Improving an antibody against a LysR-type HTH domain

The target is the HTH lysR-type domain-containing protein from Pseudomonadota, and the binder is an antibody Fv, with every chain numbered sequentially from its first residue.

Target sequence: MMAGRFPPLSTLRAFEAAARHLSFTQAAAELFMTQAAINHQIKTLEEWLGLKLFRQMNRRQLLTDKGQAYMAPIQDAL

Starting design, heavy chain then light chain: VH: EVQLVESGGGLVQPGGSLRLSCAASGYTISFYWINWVRQAPGKGLEWVGDIQPYSGITNYNQNFKDRFTISRDKSKNTAYLQMNSLRAEDTAVYYCARLKIDDDGLIALAYWGQGTLVTVSS VL: DIQMTQSPSSLSASVGDRVTITCRASESVSEDDDNYLNWFQQKPGKAPKLLIYSASSLESGVPSRFSGSGSGTDFTLTISSLQPEDFATYYCHQVYNIIKAFGQGTKVEIK

Predicted complex (target, then binder):
Amino acid sequence: MMAGRFPPLSTLRAFEAAARHLSFTQAAAELFMTQAAINHQIKTLEEWLGLKLFRQMNRRQLLTDKGQAYMAPIQDAL
Amino acid sequence: EVQLVESGGGLVQPGGSLRLSCAASGYTISFYWINWVRQAPGKGLEWVGDIQPYSGITNYNQNFKDRFTISRDKSKNTAYLQMNSLRAEDTAVYYCARLKIDDDGLIALAYWGQGTLVTVSS
Amino acid sequence: DIQMTQSPSSLSASVGDRVTITCRASESVSEDDDNYLNWFQQKPGKAPKLLIYSASSLESGVPSRFSGSGSGTDFTLTISSLQPEDFATYYCHQVYNIIKAFGQGTKVEIK
């Protein structure tokens, strides 16, 4: 057995789009979701990982260093 | 270990163009903001602009927006500063620096290259 | 754009002196108890080195004689007992706005 363990795929897709746009609004538009749904998916992923992936500052979304490092494994999974 | 190395500086005539490179090692540049900062001889630090290499999103100091372009090549783990229509006042040491953003409150340019000198003169 | 003004522009001091440098932003660089203001040290011919982040937090490896304080628009860097290696130029830098301006610098010279 054994399985590699992955967070829900929808949370990974939300994160990847949000990281590309650095905007939950633009990620929501791309994925045909609401901004609230994107935020929920990101929070779910953060809880699953035990890590903060984004910080909001001055109305901008900033990808943390840990969020930046996590992006490569996510891209491989998608 | 994170390292940044600038290259491509040199002597160029007014009106000329030059492309600077910022080669990264010890990490993949894909998502880490890379900043360009310059310092004219005897003067202070001046922020030029930045890029988030994955998204390609760039921001510029308004003084440079029409003449300078920041780009990257992810396959070479390298960011670039393309400088056009150079003037004598563009003579400076040009640094690249990586923005560090951690989850304990740090947002700062924590990693710097050694700089590369650009001299604009006849 | 947020303008950053340091005071003084230069100072002369002796080893062992207490040194205080101020930085004023034209607009607040603080939000929700976070201060997006950093301090850098630069020696001639070298790249800047991060000393203080978030106004008051010491970067790893920086001696405890360096300290920072302030919030909003007014910030202070203090060196409690100046050492020979501290003669350098110091810059404040805000990362709150998209345009990440530096202060003009404060040169600390040996008296």
């Amino acid at each position: 057995m054994m399985a590699g363990r992955f967070p829900p795929l929808s949370t990974l897709r939300a994160f990847e789009a949000a990281a590309r746009h650095l905007s939950f609004t633009q990620a929501a538009a791309e994925l045909f979701m609401t901004q609230a749904a994107i935020n929920h998916q990101i929070k779910t992923l953060e809880e699953w990982l035990g890590l903060k992936l984004f910080r909001q500052m001055n109305r901008r979304q900033l990808l943390t260093d840990k969020g930046q490092a996590y992006m490569a494994p996510i891209q491989d999974a998608l | 270990e994170v390292q940044l190395v600038e290259s491509g500086g040199g002597l160029v005539q007014p009106g000329g163009s030059l492309r600077l490179s910022c080669a990264a090692s010890g990490y993949t540049i894909s998502f880490y903001w890379i900043n360009w900062v310059r310092q004219a001889p005897g003067k202070g630090l001046e922020w030029v602009g930045d890029i988030q290499p994955y998204s390609g999103i760039t921001n510029y100091n308004q003084n440079f927006k029409d003449r300078f372009t920041i780009s990257r090549d992810k396959s070479k783990n390298t960011a670039y500063l393309q400088m056009n229509s150079l003037r004598a006042e563009d003579t400076a040491v040009y640094y690249c620096a990586r923005l560090k953003i951690d989850d304990d409150g740090l947002i700062a340019l924590a990693y710097w290259g050694q700089g590369t000198l650009v001299t604009v003169s006849s | 754009d947020i303008q950053m003004t340091q005071s003084p522009s230069s100072l002369s001091a002796s080893v062992g002196d207490r040194v205080t440098i101020t930085c004023r932003a034209s607009e607040s660089v603080s939000e929700d108890d976070d201060n997006y203001l950093n301090w850098f040290q630069q020696k001639p011919g070298k790249a800047p080195k991060l000393l203080i982040y978030s106004a008051s937090s010491l970067e790893s490896g920086v001696p405890s004689r360096f300290s920072g304080s302030g919030s909003g628009t007014d910030f202070t860097l203090t060196i409690s007992s100046l050492q020979p290696e501290d003669f350098a130029t110091y810059y404040c830098h805000q990362v709150y706005n998209i345009i990440k301006a530096f202060g003009q610098g404060t040169k600390v010279e040996i008296k």

Every structure and every binding outcome described here was computed, and none was measured at the bench.

The first mutant carried heavy-chain Asp102Glu, in CDR-H3. The aspartate's backbone hydrogen-bonded to target Arg55. The mutant's grip on the target was predicted to be tighter than before, and it became the incumbent. Glu102 kept that backbone bond, though its charge now lay near target Asp65, which is also negative. Elsewhere, light-chain Asp34 formed a salt bridge with Arg55 and light-chain Tyr36 a hydrogen bond to it, while heavy-chain Asp103 lost its salt bridge with target Lys66. The new charge pairing on Arg55 may explain the gain.

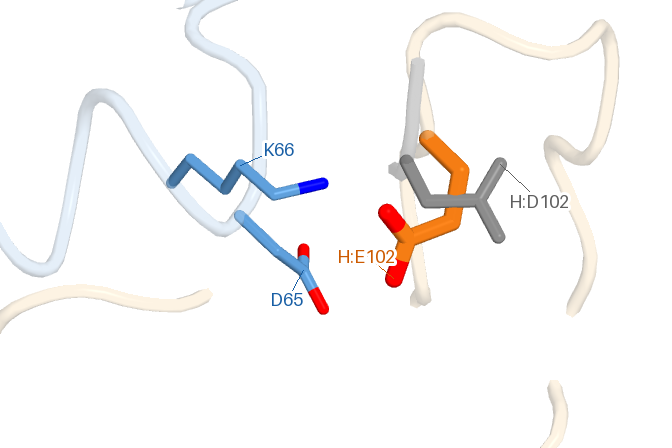
Heavy-chain Asp102Glu with target residues Asp65 and Lys66; the old side chain is gray, the new one orange and the target's residues blue. These views use one predicted model apiece and draw its polar contacts as dashes; only those that persist from model to model count as bonds in the text.

Next came heavy-chain Ile107Thr, also in CDR-H3, where the isoleucine packed against target Arg55. The mutant was predicted to bind the target less tightly than the incumbent, which stayed in place. Thr107 hydrogen-bonded to Arg55, but the salt bridge from light-chain Asp34 to the same arginine disappeared. A smaller, more polar side chain probably gave up useful nonpolar contact here.

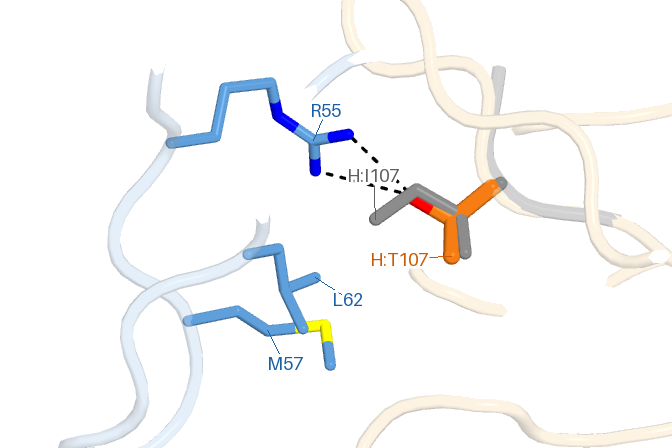
Heavy-chain Ile107Thr with target residues Arg55, Met57 and Leu62.

Heavy-chain Phe31Gln changed a CDR-H1 residue that packed on target Gln68 and Met71 and made a backbone hydrogen bond to Gln68. With this mutation, binding was predicted to be essentially untouched, and the incumbent was kept. Gln31 made only slight contact with Gln68 and Ala69. Nearby, the backbone bond from heavy-chain Tyr32 to Gln68, the packing of Gln52 on Leu22 and the bond from Tyr54 to Glu16 were all lost. The contacts alone would have suggested a cost, so they do not explain the result.

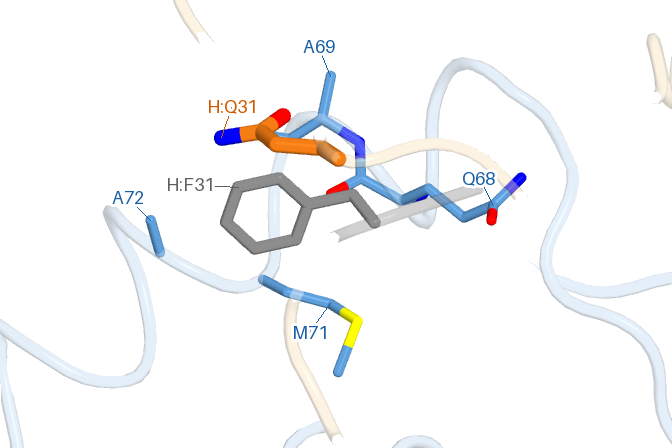
Heavy-chain Phe31Gln with target residues Gln68, Ala69, Met71 and Ala72.

Heavy-chain Ile107Asn returned to the isoleucine that packed on target Arg55. The mutant's affinity was estimated to be far lower than that of the incumbent, which was retained. The model found no reliable placement for the mutant on the target, so there were no new contacts to read. As with threonine, the likely problem was a polar group replacing a nonpolar one.

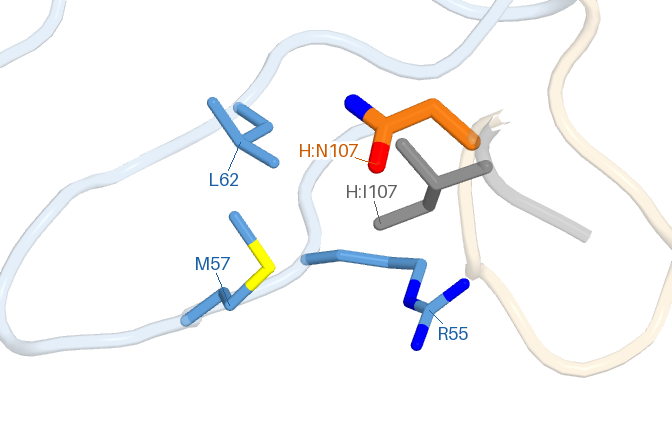
Heavy-chain Ile107Asn, laid onto the earlier design's pose, with target residues Arg55, Met57 and Leu62.

Heavy-chain Leu99Arg altered a CDR-H3 residue that only grazed target Asp65. The mutant's predicted grip was much looser than before, and the incumbent stood. No dependable interface was modelled. An arginine near an aspartate might have been expected to help, so neither simple charge nor the old contact accounts for the size of the loss.

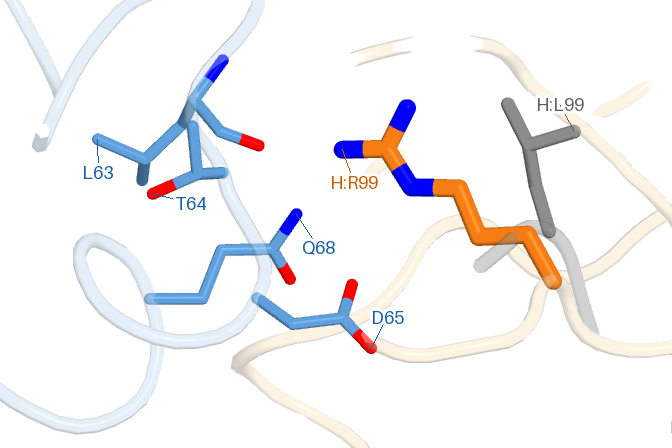
Heavy-chain Leu99Arg, laid onto the earlier design's pose, with target residues Leu63, Thr64, Asp65 and Gln68.

Heavy-chain Phe31His tested the CDR-H1 phenylalanine again, with its packing on target Gln68 and Met71 and its backbone bond to Gln68. This mutant was predicted to bind about as tightly as the incumbent, which was not replaced. His31 kept only a faint contact with Gln68, and heavy-chain Glu102 no longer sat close to Asp65. With glutamine and histidine both tolerated, the phenylalanine's contacts seem to contribute little.

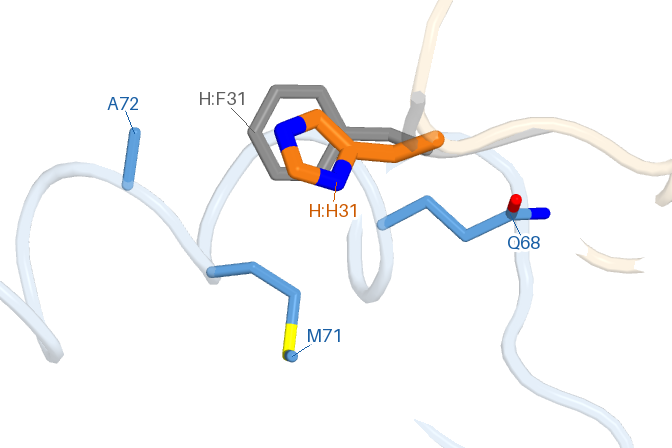
Heavy-chain Phe31His with target residues Gln68, Met71 and Ala72.

Heavy-chain Gly105Gln replaced a CDR-H3 glycine in marginal contact with target Arg55. The mutation was predicted to compromise binding severely, and the incumbent remained. Gln105 did form a backbone hydrogen bond to Arg55, while light-chain Tyr36 lost its own bond to that residue. One bond gained and one lost do not explain so large a drop.

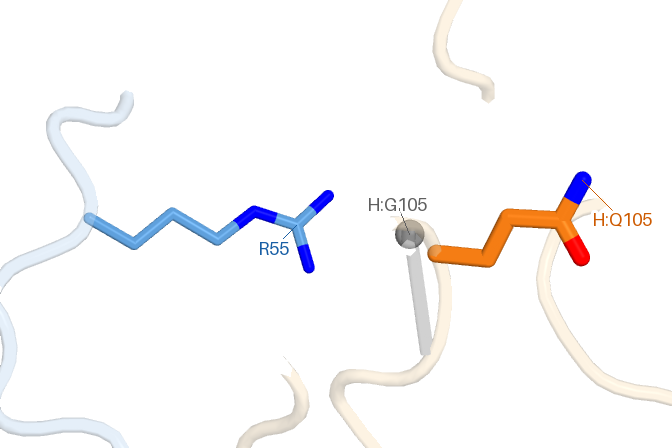
Heavy-chain Gly105Gln with target residue Arg55.

Light-chain Glu31Asp shortened a CDR-L1 side chain that hydrogen-bonded to the backbone of target Asn58. The mutant's affinity was estimated to be far below that of the incumbent, which was kept. The prediction gave no interface worth trusting. Aspartate has the same charge but is shorter, so it may not have reached Asn58.

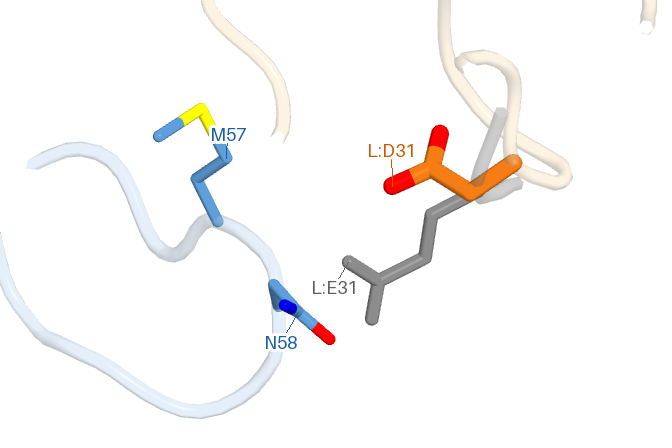
Light-chain Glu31Asp with target residues Met57 and Asn58.

Heavy-chain Ile107Gln was another change to the isoleucine packed on target Arg55. The mutant's hold on the target was predicted to be far looser than before, and the incumbent was unchanged. Again the modelled complex was too uncertain to give contacts. Glutamine is longer than threonine or asparagine, so size alone is unlikely to be the issue; the polarity shared by all three is the more probable cause.

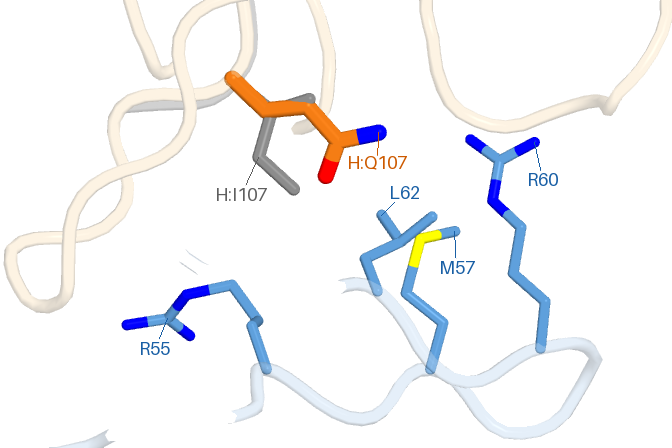
Heavy-chain Ile107Gln with target residues Arg55, Met57, Arg60 and Leu62.

Light-chain Tyr96Gly removed a CDR-L3 side chain that packed on target Met57 and Asn58, at a residue whose backbone also hydrogen-bonded to Asn58 and Arg60. The mutant was predicted to bind far less tightly than the incumbent, which held its place. No convincing arrangement of the complex emerged. Glycine offers no side chain to replace the aromatic ring, and that loss of packing is the likely reason.

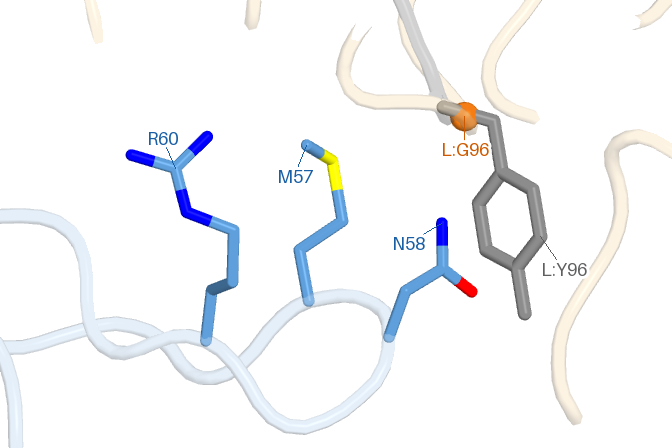
Light-chain Tyr96Gly with target residues Met57, Asn58 and Arg60.

Heavy-chain Ile101Phe changed a CDR-H3 residue that packed on target Thr64 and whose backbone hydrogen-bonded to Asp65. Binding was predicted to be badly compromised by this mutation, so the incumbent was retained. The position of the mutant on the target could not be modelled with confidence. Phenylalanine is also nonpolar but bulkier, which suggests that there was little room to spare.

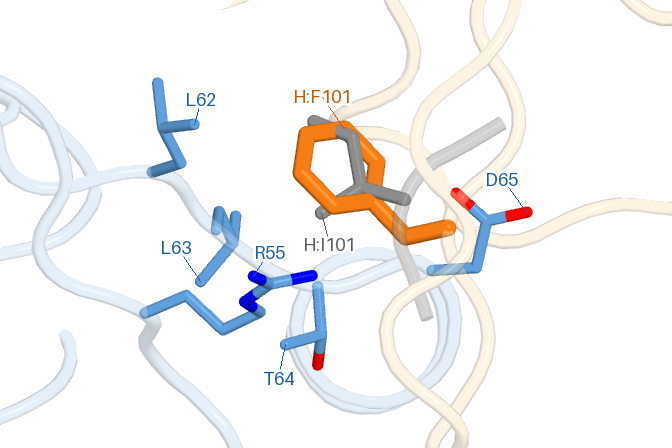
Heavy-chain Ile101Phe, laid onto the earlier design's pose, with target residues Arg55, Leu62, Leu63, Thr64 and Asp65.

Heavy-chain Asp103Glu lengthened an acidic CDR-H3 side chain that packed on target Lys52. The mutant's affinity was estimated to be higher than that of the incumbent, and it took over that role, carrying Asp103Glu alongside Asp102Glu. Glu103 kept its contact with Lys52 and added a salt bridge with Lys66, while Glu102 no longer lay close to Asp65. The longer acid probably suited this positively charged patch better.

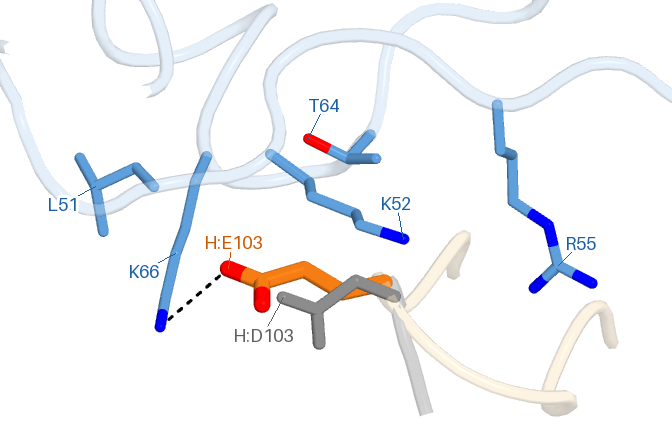
Heavy-chain Asp103Glu with target residues Leu51, Lys52, Arg55, Thr64 and Lys66.

Heavy-chain Ser55Asp introduced a charge in CDR-H2, where the serine packed on target Arg20. The mutant's predicted grip was far looser than before, and the incumbent stayed. The model offered no firm pose. An acid facing an arginine would ordinarily look favorable, so the contacts leave this loss unexplained.

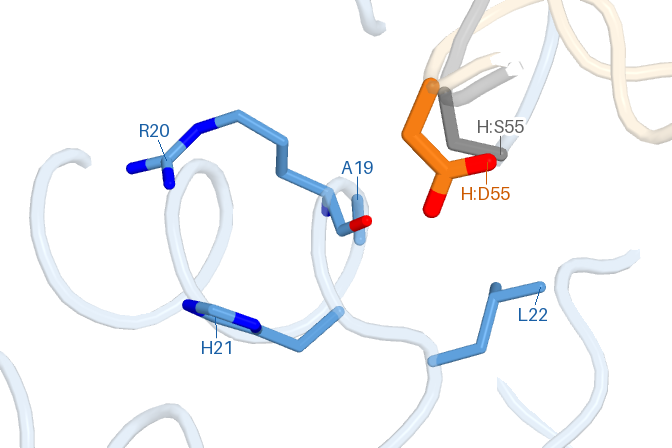
Heavy-chain Ser55Asp, laid onto the earlier design's pose, with target residues Ala19, Arg20, His21 and Leu22.

Heavy-chain Gly105Ala revisited the CDR-H3 glycine that lightly touched target Arg55. The mutant was predicted to bind less tightly than the incumbent, which was kept. Ala105 made a backbone hydrogen bond to Arg55, just as Gln105 had. That bond accompanied a loss both times, so it is no sign of improvement, and the contacts do not show what went wrong.

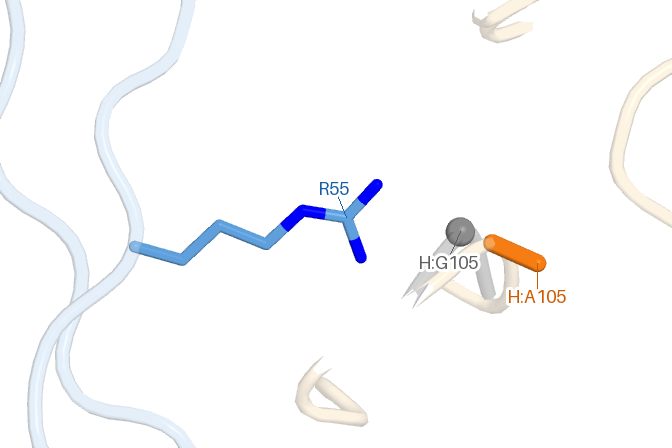
Heavy-chain Gly105Ala with target residue Arg55.

Heavy-chain Gln52Tyr placed an aromatic residue in CDR-H2, where the glutamine had only brushed target Leu63 and Gln68. Binding was predicted to improve, and the mutant became the incumbent, with Gln52Tyr added to the two glutamates. The Tyr52 side chain hydrogen-bonded to the backbone of Ala19 and packed on Leu22. Heavy-chain Phe31 regained a backbone bond to Gln68, although Tyr32 lost its own and its contact with Asp65, and Tyr54 lost its packing on Met71. Tyrosine's mix of aromatic surface and a polar group probably outweighed those losses.

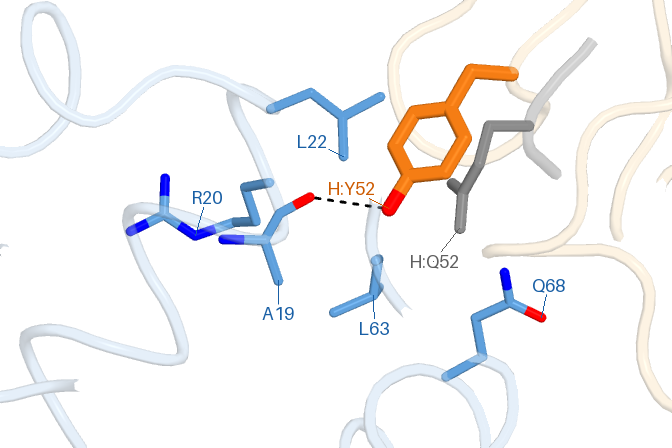
Heavy-chain Gln52Tyr with target residues Ala19, Arg20, Leu22, Leu63 and Gln68.

Light-chain Ile98Thr changed a CDR-L3 residue that packed on target Arg60. The mutant's affinity was estimated to be close to that of the incumbent, which was not displaced. Thr98 still packed on Arg60 and also hydrogen-bonded to it. The polar contact may simply have made up for the lost nonpolar surface.

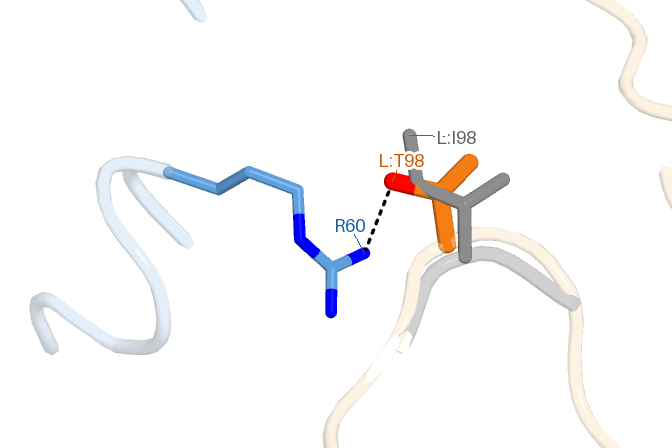
Light-chain Ile98Thr with target residue Arg60.

Heavy-chain Gly105Thr was a further change to the glycine beside target Arg55. The mutant's grip was predicted to be no tighter or looser than before, and the incumbent remained. Thr105 made the familiar backbone hydrogen bond to Arg55, and neighboring Asp104 added another. Threonine is larger than alanine yet was better tolerated, so size does not order the results here. This mutant was also built on a later incumbent, which blurs the comparison.

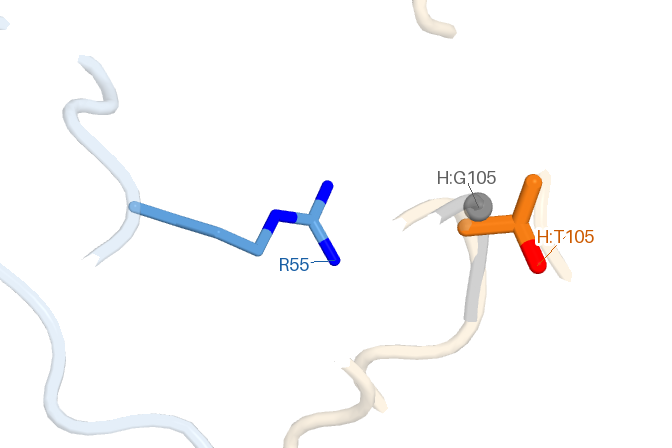
Heavy-chain Gly105Thr with target residue Arg55.

Heavy-chain Tyr32His changed a CDR-H1 tyrosine that packed on target Gln68. The mutant was predicted to bind more tightly than the incumbent and replaced it. His32 kept the packing and added a side-chain hydrogen bond to Gln68, while heavy-chain Ile101 lost one of its backbone bonds to Asp65. A polar ring that could both pack and hydrogen-bond probably suited the glutamine.

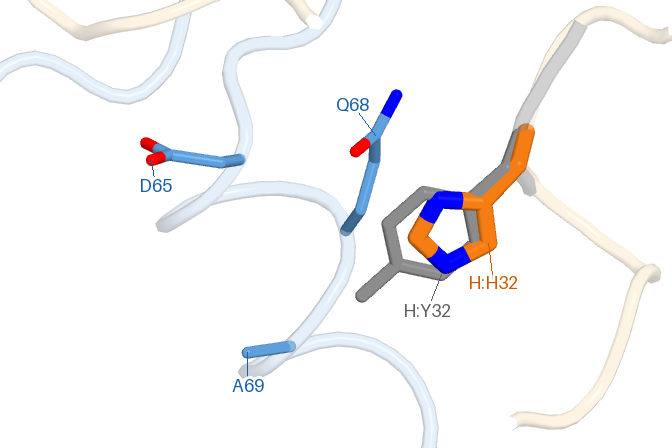
Heavy-chain Tyr32His with target residues Asp65, Gln68 and Ala69.

That mutant was the overall best, combining heavy-chain Tyr32His/Gln52Tyr/Asp102Glu/Asp103Glu. It was predicted to bind far better than the starting design, through a confidently modelled interface.

Final design, heavy chain then light chain: VH: EVQLVESGGGLVQPGGSLRLSCAASGYTISFHWINWVRQAPGKGLEWVGDIYPYSGITNYNQNFKDRFTISRDKSKNTAYLQMNSLRAEDTAVYYCARLKIEEDGLIALAYWGQGTLVTVSS VL: DIQMTQSPSSLSASVGDRVTITCRASESVSEDDDNYLNWFQQKPGKAPKLLIYSASSLESGVPSRFSGSGSGTDFTLTISSLQPEDFATYYCHQVYNIIKAFGQGTKVEIK

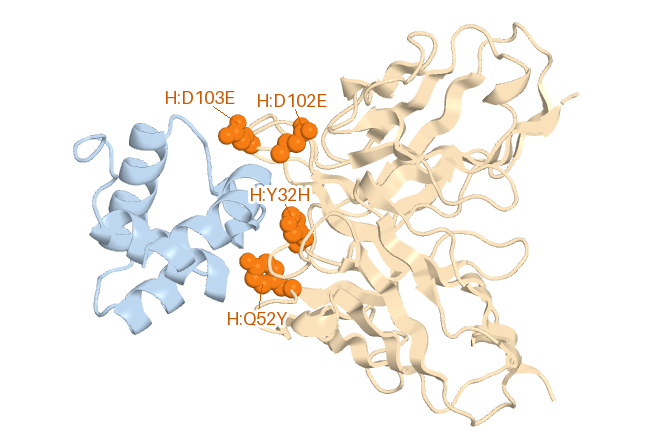
The whole final complex, with the target pale blue, the binder pale orange and the side chains that differ from the start shown as orange spheres.

The predictions favor a binder that meets this target with well-fitted nonpolar and aromatic side chains, and with acids near its lysines. Heavy-chain position 107 should stay nonpolar against Arg55, since threonine, asparagine and glutamine all weakened predicted binding. Position 101 favored isoleucine over the bulkier phenylalanine beside Thr64 and Asp65. On the light chain, Tyr96 should be kept for Met57 and Asn58, and Glu31 for the backbone of Asn58, where even aspartate was a poor substitute.

Glutamate was favored at heavy-chain 103, near Lys52 and Lys66, and at 102, though the reason at 102 is less certain because the contacts that changed were mostly elsewhere. Tyrosine at 52 suited Ala19 and Leu22, and histidine at 32 suited Gln68. Heavy-chain 31 and light-chain 98 appeared tolerant of the few changes tried. The predictions advise against arginine at heavy-chain 99, aspartate at 55, and glutamine or alanine at 105, though the contacts do not explain why. Heavy-chain Trp33 on Leu22 and Tyr54 on Arg20 and Gln75 also belong to the final interface, but neither was varied, so their importance remains untested.